Mutations in a nanobody modelled against the ribonuclease P protein component of Anaplasma

Target sequence: MRLRGVVTLKKRREFSHARFSGRSASSGGLLLQAVEDPAGPSGSAGLVRVGFTVSKKSGNSVVRNRIRRRLRVVAQDVISASAARGFCYVFVSSSRLSYAKVSDLRSSLVSCLKRLKLYTPASD

Starting nanobody sequence: QVQLVQSGGGLVQAGGSLRLSCAASVRLDDILYIGWYRQAPGKQRELVADISDDDNTIYADSGKGRFTISRDNAKNTVYLQMNRLKPEDTAVYYCHAWILNGDITEAWGQGTQVTVSS

Co-folded model of the target and the binder:
């Protein structure tokens, strides 16, 4: 699934970089890792880069893929509109996310972004 | 509350070895990531190594090839074996974990001093 307004991380090194050099916050069974993008805010044509890690303890492959799909929806919804540019974001999930509503996942993500001081919504 | 109890630091001459231990008050199966950060005087805290719930390990370049992280699930303990220590490894080492216990919560150990003399 191609995400609008974001670019998906694919290489193990990119996930390791977020885990190694980033900073993290958790809410509602979601752990969000954020690290400055080495290419800066203009990298990836200005698009924010995102990655998804679903723990094996979250369930079998069917359950984990469902969690990934839900996280992708929430990331497109929130990250593209409200997350600071120039960062890579990695979503790390627990089994709790298999039962959460999409609206709860969205709230958890916003909470994480606020705690990291990376929440930058368009002014309304 | 999850507690991480550290041991194994101290003073050692360059080229020597130390093993750091971190005992968790919960089962390691309930920990997503556990490992060590270090902070030298005047420097920012940096990750040294960690290990995930499925044994995926990450090492900082500064310790790669010299440091090994391992875990003993029966003792709820992780170990950082540090070999061929250099004066640059002198720092306070902090055990750190992300706990899977209904939510995802953070825990830190008390810190242990490692001093490598030349």
């Amino acid at each position: 699934m191609r995400l609008r307004g974001v670019v998906t991380l694919k290489k193990r090194r990119e996930f390791s970089h977020a885990r190694f050099s980033g900073r993290s916050a958790s809410s509602g069974g979601l752990l969000l890792q954020a690290v400055e993008d080495p290419a800066g805010p203009s990298g990836s044509a200005g698009l924010v880069r995102v990655g998804f890690t679903v723990s094996k303890k979250s369930g079998n492959s069917v359950v984990r893929n469902r969690i990934r799909r839900r996280l992708r929806v929430v990331a497109q919804d929130v990250i593209s509109a409200s997350a600071a540019r120039g960062f890579c974001y990695v979503f790390v999930s627990s089994s709790r996310l298999s039962y959460a509503k999409v609206s709860d996942l969205r709230s958890s993500l916003v909470s994480c972004l606020k705690r990291l001081k990376l929440y930058t919504p368009a002014s309304d | 509350q999850v507690q991480l109890v550290q041991s194994g630091g101290g003073l050692v001459q360059a080229g020597g070895s130390l093993r750091l231990s971190c005992a968790a008050s919960v089962r390691l199966d309930d920990i997503l990531y556990i490992g060590w950060y270090r902070q030298a005087p005047g420097k920012q805290r940096e990750l040294v190594a960690d290990i995930s719930d499925d044994d995926n390990t990450i090492y900082a370049d500064s310790g790669k090839g010299r440091f090994t992280i391992s875990r003993d699930n029966a003792k709820n303990t992780v170990y950082l074996q540090m070999n061929r220590l250099k004066p640059e490894d002198t720092a306070v080492y902090y055990c750190h974990a992300w706990i899977l216990n209904g939510d995802i919560t953070e825990a830190w150990g008390q810190g242990t001093q490692v001093t490598v003399s030349s």

The target site combines helical residues (Arg12, Arg19, Phe20, Lys56, Lys57), a strand surface (including Ser24 to Ser26, Leu30, Leu31 and Val92) and loops (Gly28, Gly29, Ser55, Ser94 to Arg96). All structures and binding outcomes here are computed, and none comes from an assay. Both chains are numbered sequentially, without an antibody numbering scheme. Every mutation is in the nanobody, and each mutant is built on and compared with the incumbent, the best design up to that point.

With Asn56Trp+Trp98Leu in place, the binder is predicted to fall far short of the starting design. In CDR2, position 56 trades a backbone hydrogen bond to target Arg19 for packing against target Arg12. In CDR3, Trp98 lies on target Ser24 and Leu31, whereas leucine only grazes Leu31. The smaller side chain probably leaves the strand surface uncovered, although the two effects cannot be separated.

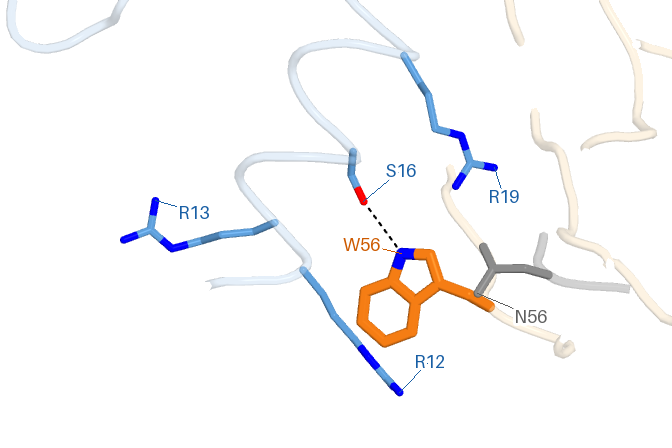
Asn56Trp near target Arg12, Arg13, Ser16 and Arg19, with the old side chain in gray, the new one in orange and target residues in blue. In every panel, a dashed line is a polar contact in that particular model; some don't hold up in repeat predictions, and the text doesn't count them.

Variant Asp53Val+Asn101Ser is predicted to enhance affinity and becomes the incumbent. Asp53 in CDR2 hydrogen-bonds to target Ser55, while valine rests against target Lys57. The neighboring binder Asp54 takes over the bond to Ser55 and adds one to the backbone of target Lys56. Position 101 in CDR3 has no lasting contact in either form. The CDR2 rearrangement is the likelier cause, but neither mutation is tested alone.

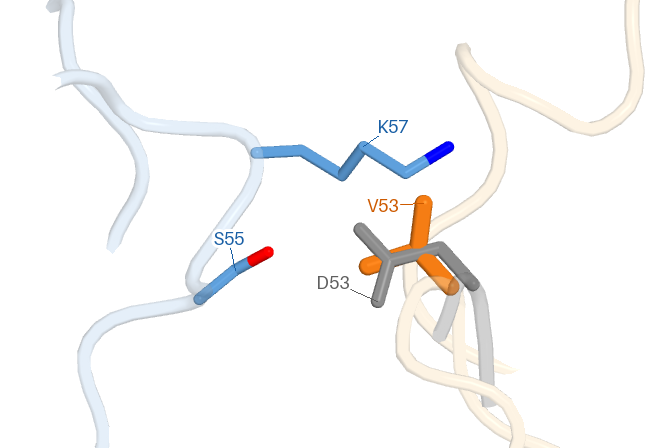
Asp53Val beside target Ser55 and Lys57.

Leu100Asp is flagged as probably much tighter than the incumbent and is carried forward. This CDR3 residue keeps its packing on target Ser94 and gains a hydrogen bond to the backbone of target Ser95. A carboxylate plausibly suits this polar loop, next to target Arg96, better than a hydrocarbon side chain does. The gain comes even though binder Asp54 loses its bond to target Ser55.

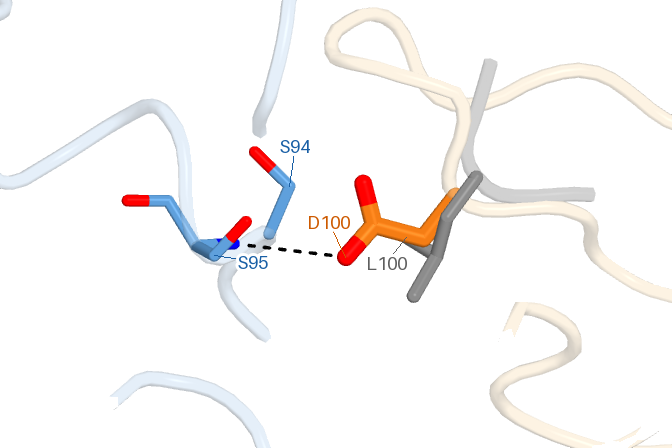
Leu100Asp beside target Ser94 and Ser95.

Against the target, the Asn56Glu+Ile58Gly+Asp103Pro form is predicted to perform better than the incumbent, which it replaces. Glu56 brushes target Arg12, where asparagine had no stable contact by this stage. Gly58 gives up most of the isoleucine's packing on target Arg19 and Phe20, and Pro103 sits more loosely against target Gly28 than aspartate did. The new contacts lie elsewhere: binder Asp30 forms a salt bridge with target Arg96, Asp50 packs on target Phe20, and Asp100 hydrogen-bonds to target Ser94. The loops may settle better as a whole, but no single mutation can be credited.

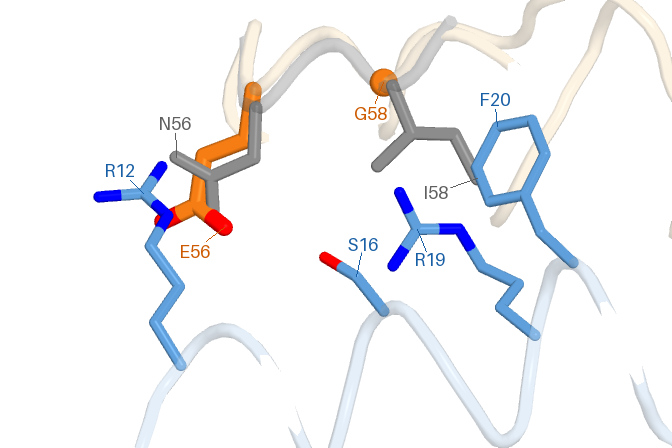
Ile58Gly and Asn56Glu near target Arg12, Ser16, Arg19 and Phe20.

With Val53Ile+Glu56Asp in place, the binder appears in the model to match the incumbent, which is retained. Isoleucine packs on target Lys57 as valine does, and the shorter acid remains at the fringe of target Arg12 and Arg19. Both mutations conserve the chemistry and, broadly, the contacts.

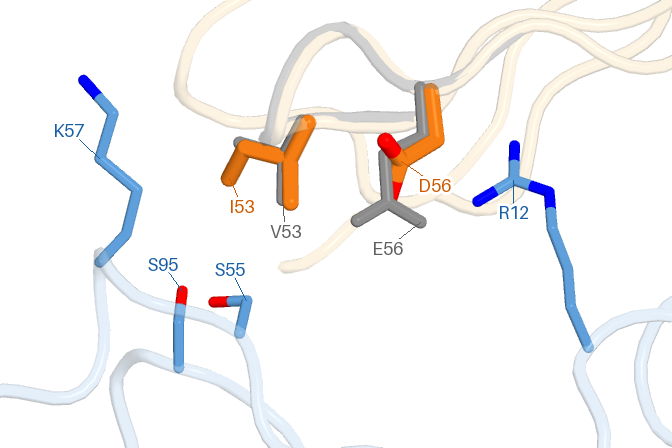
Val53Ile and Glu56Asp with target Arg12, Ser55, Lys57 and Ser95.

Variant Ser101Thr is predicted to preserve affinity and is not adopted. Serine only skims target Arg96, while the threonine form makes a backbone hydrogen bond to it. That bond brings no evident benefit, which suggests a peripheral position.

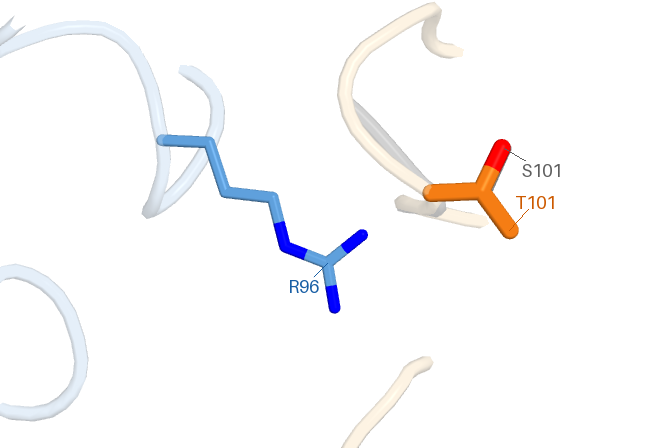
Ser101Thr beside target Arg96.

Pro103Gly is flagged as probably indistinguishable from the incumbent, so proline stays. Both residues make only slight contact with target Gly28 and Gly29. The salt bridge between binder Asp30 and target Arg96 disappears without apparent cost, so neither it nor the proline ring seems essential.

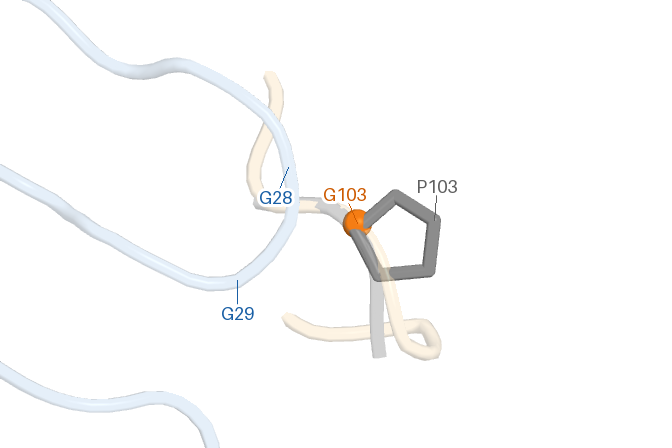
Pro103Gly beside target Gly28 and Gly29.

Against the target, the Thr105Met form is computed to perform on a par with the incumbent and is not kept. Threonine in CDR3 grazes target Ser26, and methionine finds no steady partner. There is evidently little interaction here to lose.

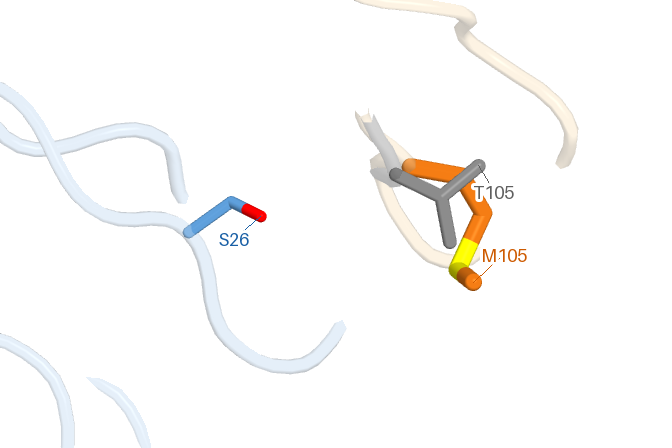
Thr105Met near target Ser26.

With Gly58Asn+Pro103Asn+Ile104His in place, the binder is predicted to underperform the incumbent by a wide margin. Asn58 adds hydrogen bonds to target Ser16 and Arg19 and packs on target Phe20, but binder Asp50 loses its packing on Arg19 and Phe20. Asn103 stays marginal. Ile104 in CDR3 packs on target Ser26, Gly29, Leu30, Leu31 and Ser94; histidine loses Leu31 and exchanges a backbone bond with target Gly28 for a bond to Gly29. A polar ring may fit this partly hydrophobic patch poorly, though the other mutations could share the cost.

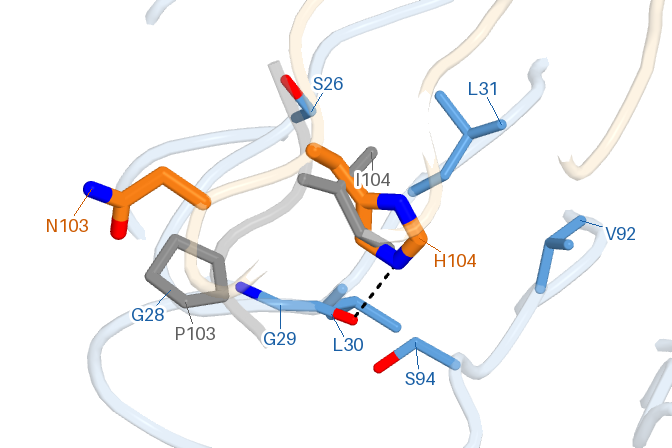
Ile104His and Pro103Asn with target Ser26, Gly28, Gly29, Leu30, Leu31, Val92 and Ser94.

Variant Tyr33Arg+Tyr59Leu+Asp100Leu is predicted to lower affinity and is set aside. Tyr33 in CDR1 spans target Arg19, Leu31 and Val92. Arginine leaves the two hydrophobic residues and brings a like charge close to Arg19. Leu100 forfeits the hydrogen bonds to target Ser94 and Ser95, undoing an earlier gain, while position 59 stays at the edge of target Phe20. Charge repulsion and the lost bonds are both plausible causes.

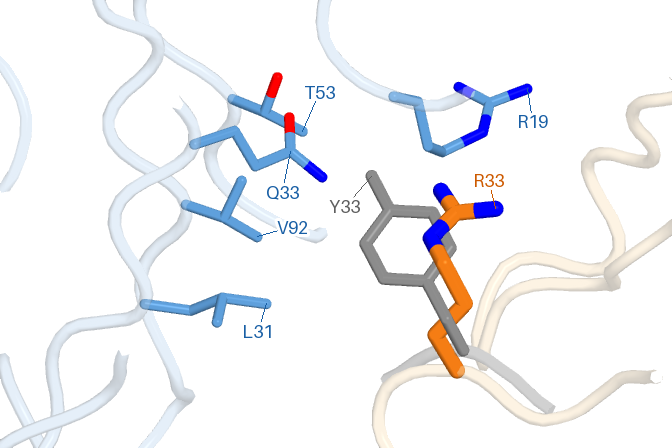
Tyr33Arg with target Arg19, Leu31, Gln33, Thr53 and Val92.

Ile104Leu is flagged as probably looser than the incumbent, so isoleucine stays. Leucine keeps the backbone bonds to target Ser26 and Gly28 and most of the packing, but no longer packs on Ser26. Binder Trp98 also loses target Ser24, and binder Asp100 loses its bond to target Ser94. Since the two residues are isomers, shape seems to matter here as well as hydrophobicity.

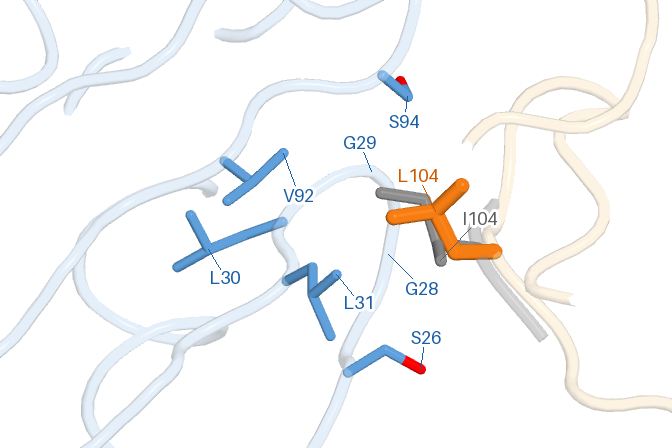
Ile104Leu with target Ser26, Gly28, Gly29, Leu30, Leu31, Val92 and Ser94.

Against the target, the Trp98Arg form is predicted to perform far worse than the incumbent. Tryptophan covers target Ser24, Ala25, Ser26 and Leu31, whereas arginine packs only on Leu31 and hydrogen-bonds to Ser24. Framework residues Leu47 and Ala60 also lose contact with target Arg19 and Phe20, respectively. Together with the earlier mutant containing Leu98, this suggests that the strand needs a broad, flat ring. Added positive charge may also be unwelcome on so basic a target.

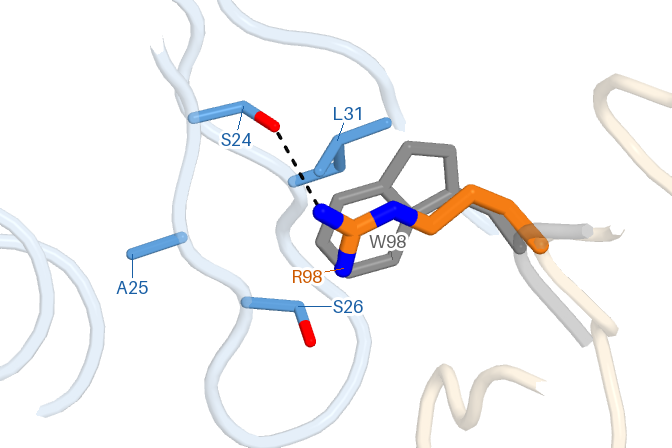
Trp98Arg with target Ser24, Ala25, Ser26 and Leu31.

With Leu32Glu+Gly102Leu in place, the binder is expected to underperform the incumbent. Glu32 in CDR1 packs on target Val92, which leucine only skimmed, putting a charge against a nonpolar residue. Leu102 in CDR3 packs on target Arg96 but loses the glycine's backbone hydrogen bond to target Ser94. Around target Lys57, binder Val53 loses its packing and the salt bridge passes from binder Asp29 to Asp30. Either mutation could account for the decline.

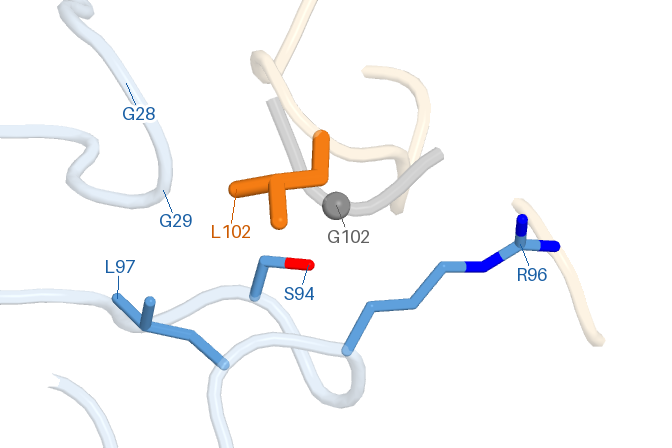
Gly102Leu with target Gly28, Gly29, Ser94, Arg96 and Leu97.

Variant Asp54Tyr+Gly58Ala+Asp100Arg is predicted to lower affinity sharply. No reliable binding arrangement emerges, so its new contacts cannot be read. In the incumbent, Asp54 engages target Ser55 and Lys56, Gly58 lies near target Arg19 and Phe20, and Asp100 bonds to target Ser94 and Ser95. Removing two acids and adding an arginine plausibly spoils the charge match with this basic surface.

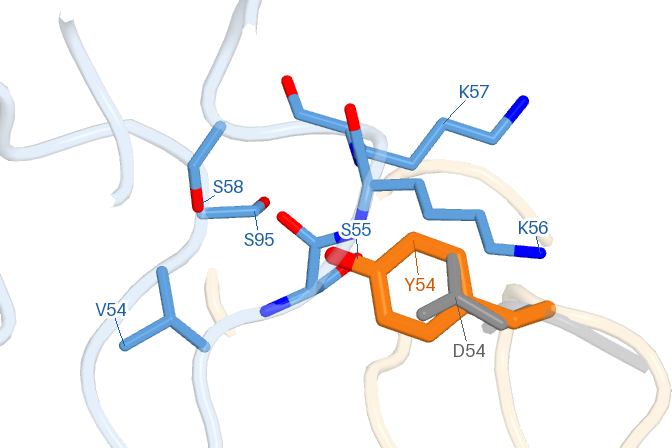
Asp54Tyr, with the mutant laid onto the incumbent's pose, near target Val54 to Ser58 and Ser95.

Asp29Glu+Tyr33Phe+Ile104Leu is flagged as probably much looser than the incumbent. In CDR1, the longer Glu29 loses the salt bridge to target Lys57, and Phe33 keeps target Arg19 and Leu31 but loses Val92. Leu104 retains the isoleucine's contacts this time, although binder Trp98 slips off target Ser24 and Ala25. The predicted loss exceeds that of Ile104Leu alone, suggesting that one or both CDR1 mutations add to it.

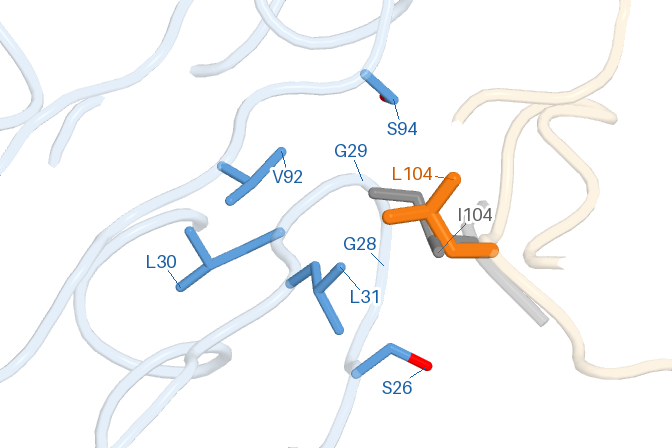
Ile104Leu, as part of the triple mutant, with target Ser26, Gly28, Gly29, Leu30, Leu31, Val92 and Ser94.

The best design overall carries Asp53Val+Asn56Glu+Ile58Gly+Leu100Asp+Asn101Ser+Asp103Pro. It is predicted to bind far better than the starting nanobody, and its interface is modelled with confidence.

Final nanobody sequence: QVQLVQSGGGLVQAGGSLRLSCAASVRLDDILYIGWYRQAPGKQRELVADISVDDETGYADSGKGRFTISRDNAKNTVYLQMNRLKPEDTAVYYCHAWIDSGPITEAWGQGTQVTVSS

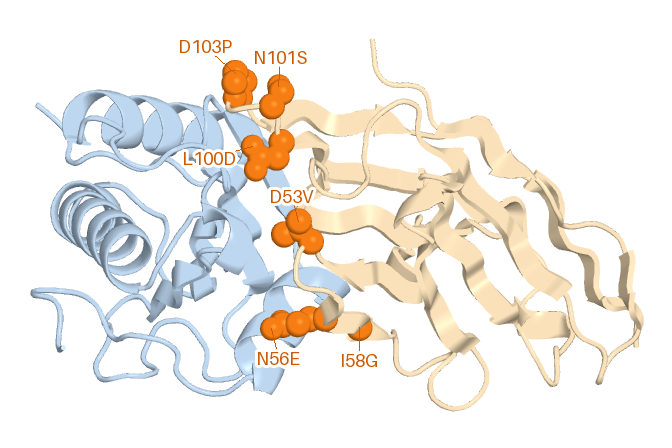
The final complex, with the target in pale blue, the binder in pale orange and side chains that differ from the start as orange spheres.

For this target, the predictions favor a hydrophobic center flanked by acidic residues. The clearest evidence, from single mutations, supports the broad ring of Trp98 over target Ser24 to Ser26 and Leu31, the β-branched Ile104 against target Leu30 and Leu31, and Asp100 hydrogen-bonded to target Ser94 and Ser95. Combined mutants give less direct support for keeping Tyr33 across target Arg19, Leu31 and Val92, Asp29 and an aliphatic residue at 53 against target Lys57, Asp54 beside target Lys56, and Gly102 next to target Ser94. Binder Asp50 pairs with target Arg19, and framework Leu47 and Ala60 cover target Phe20, though these three are never mutated.

Binder positions 101, 103 and 105 appear to tolerate the substitutions tried singly, and 53 and 56 accept conservative ones. The predictions argue against placing arginine near this basic surface, replacing the central side chains with smaller, polar or differently branched ones, and giving up broad packing for an extra hydrogen bond.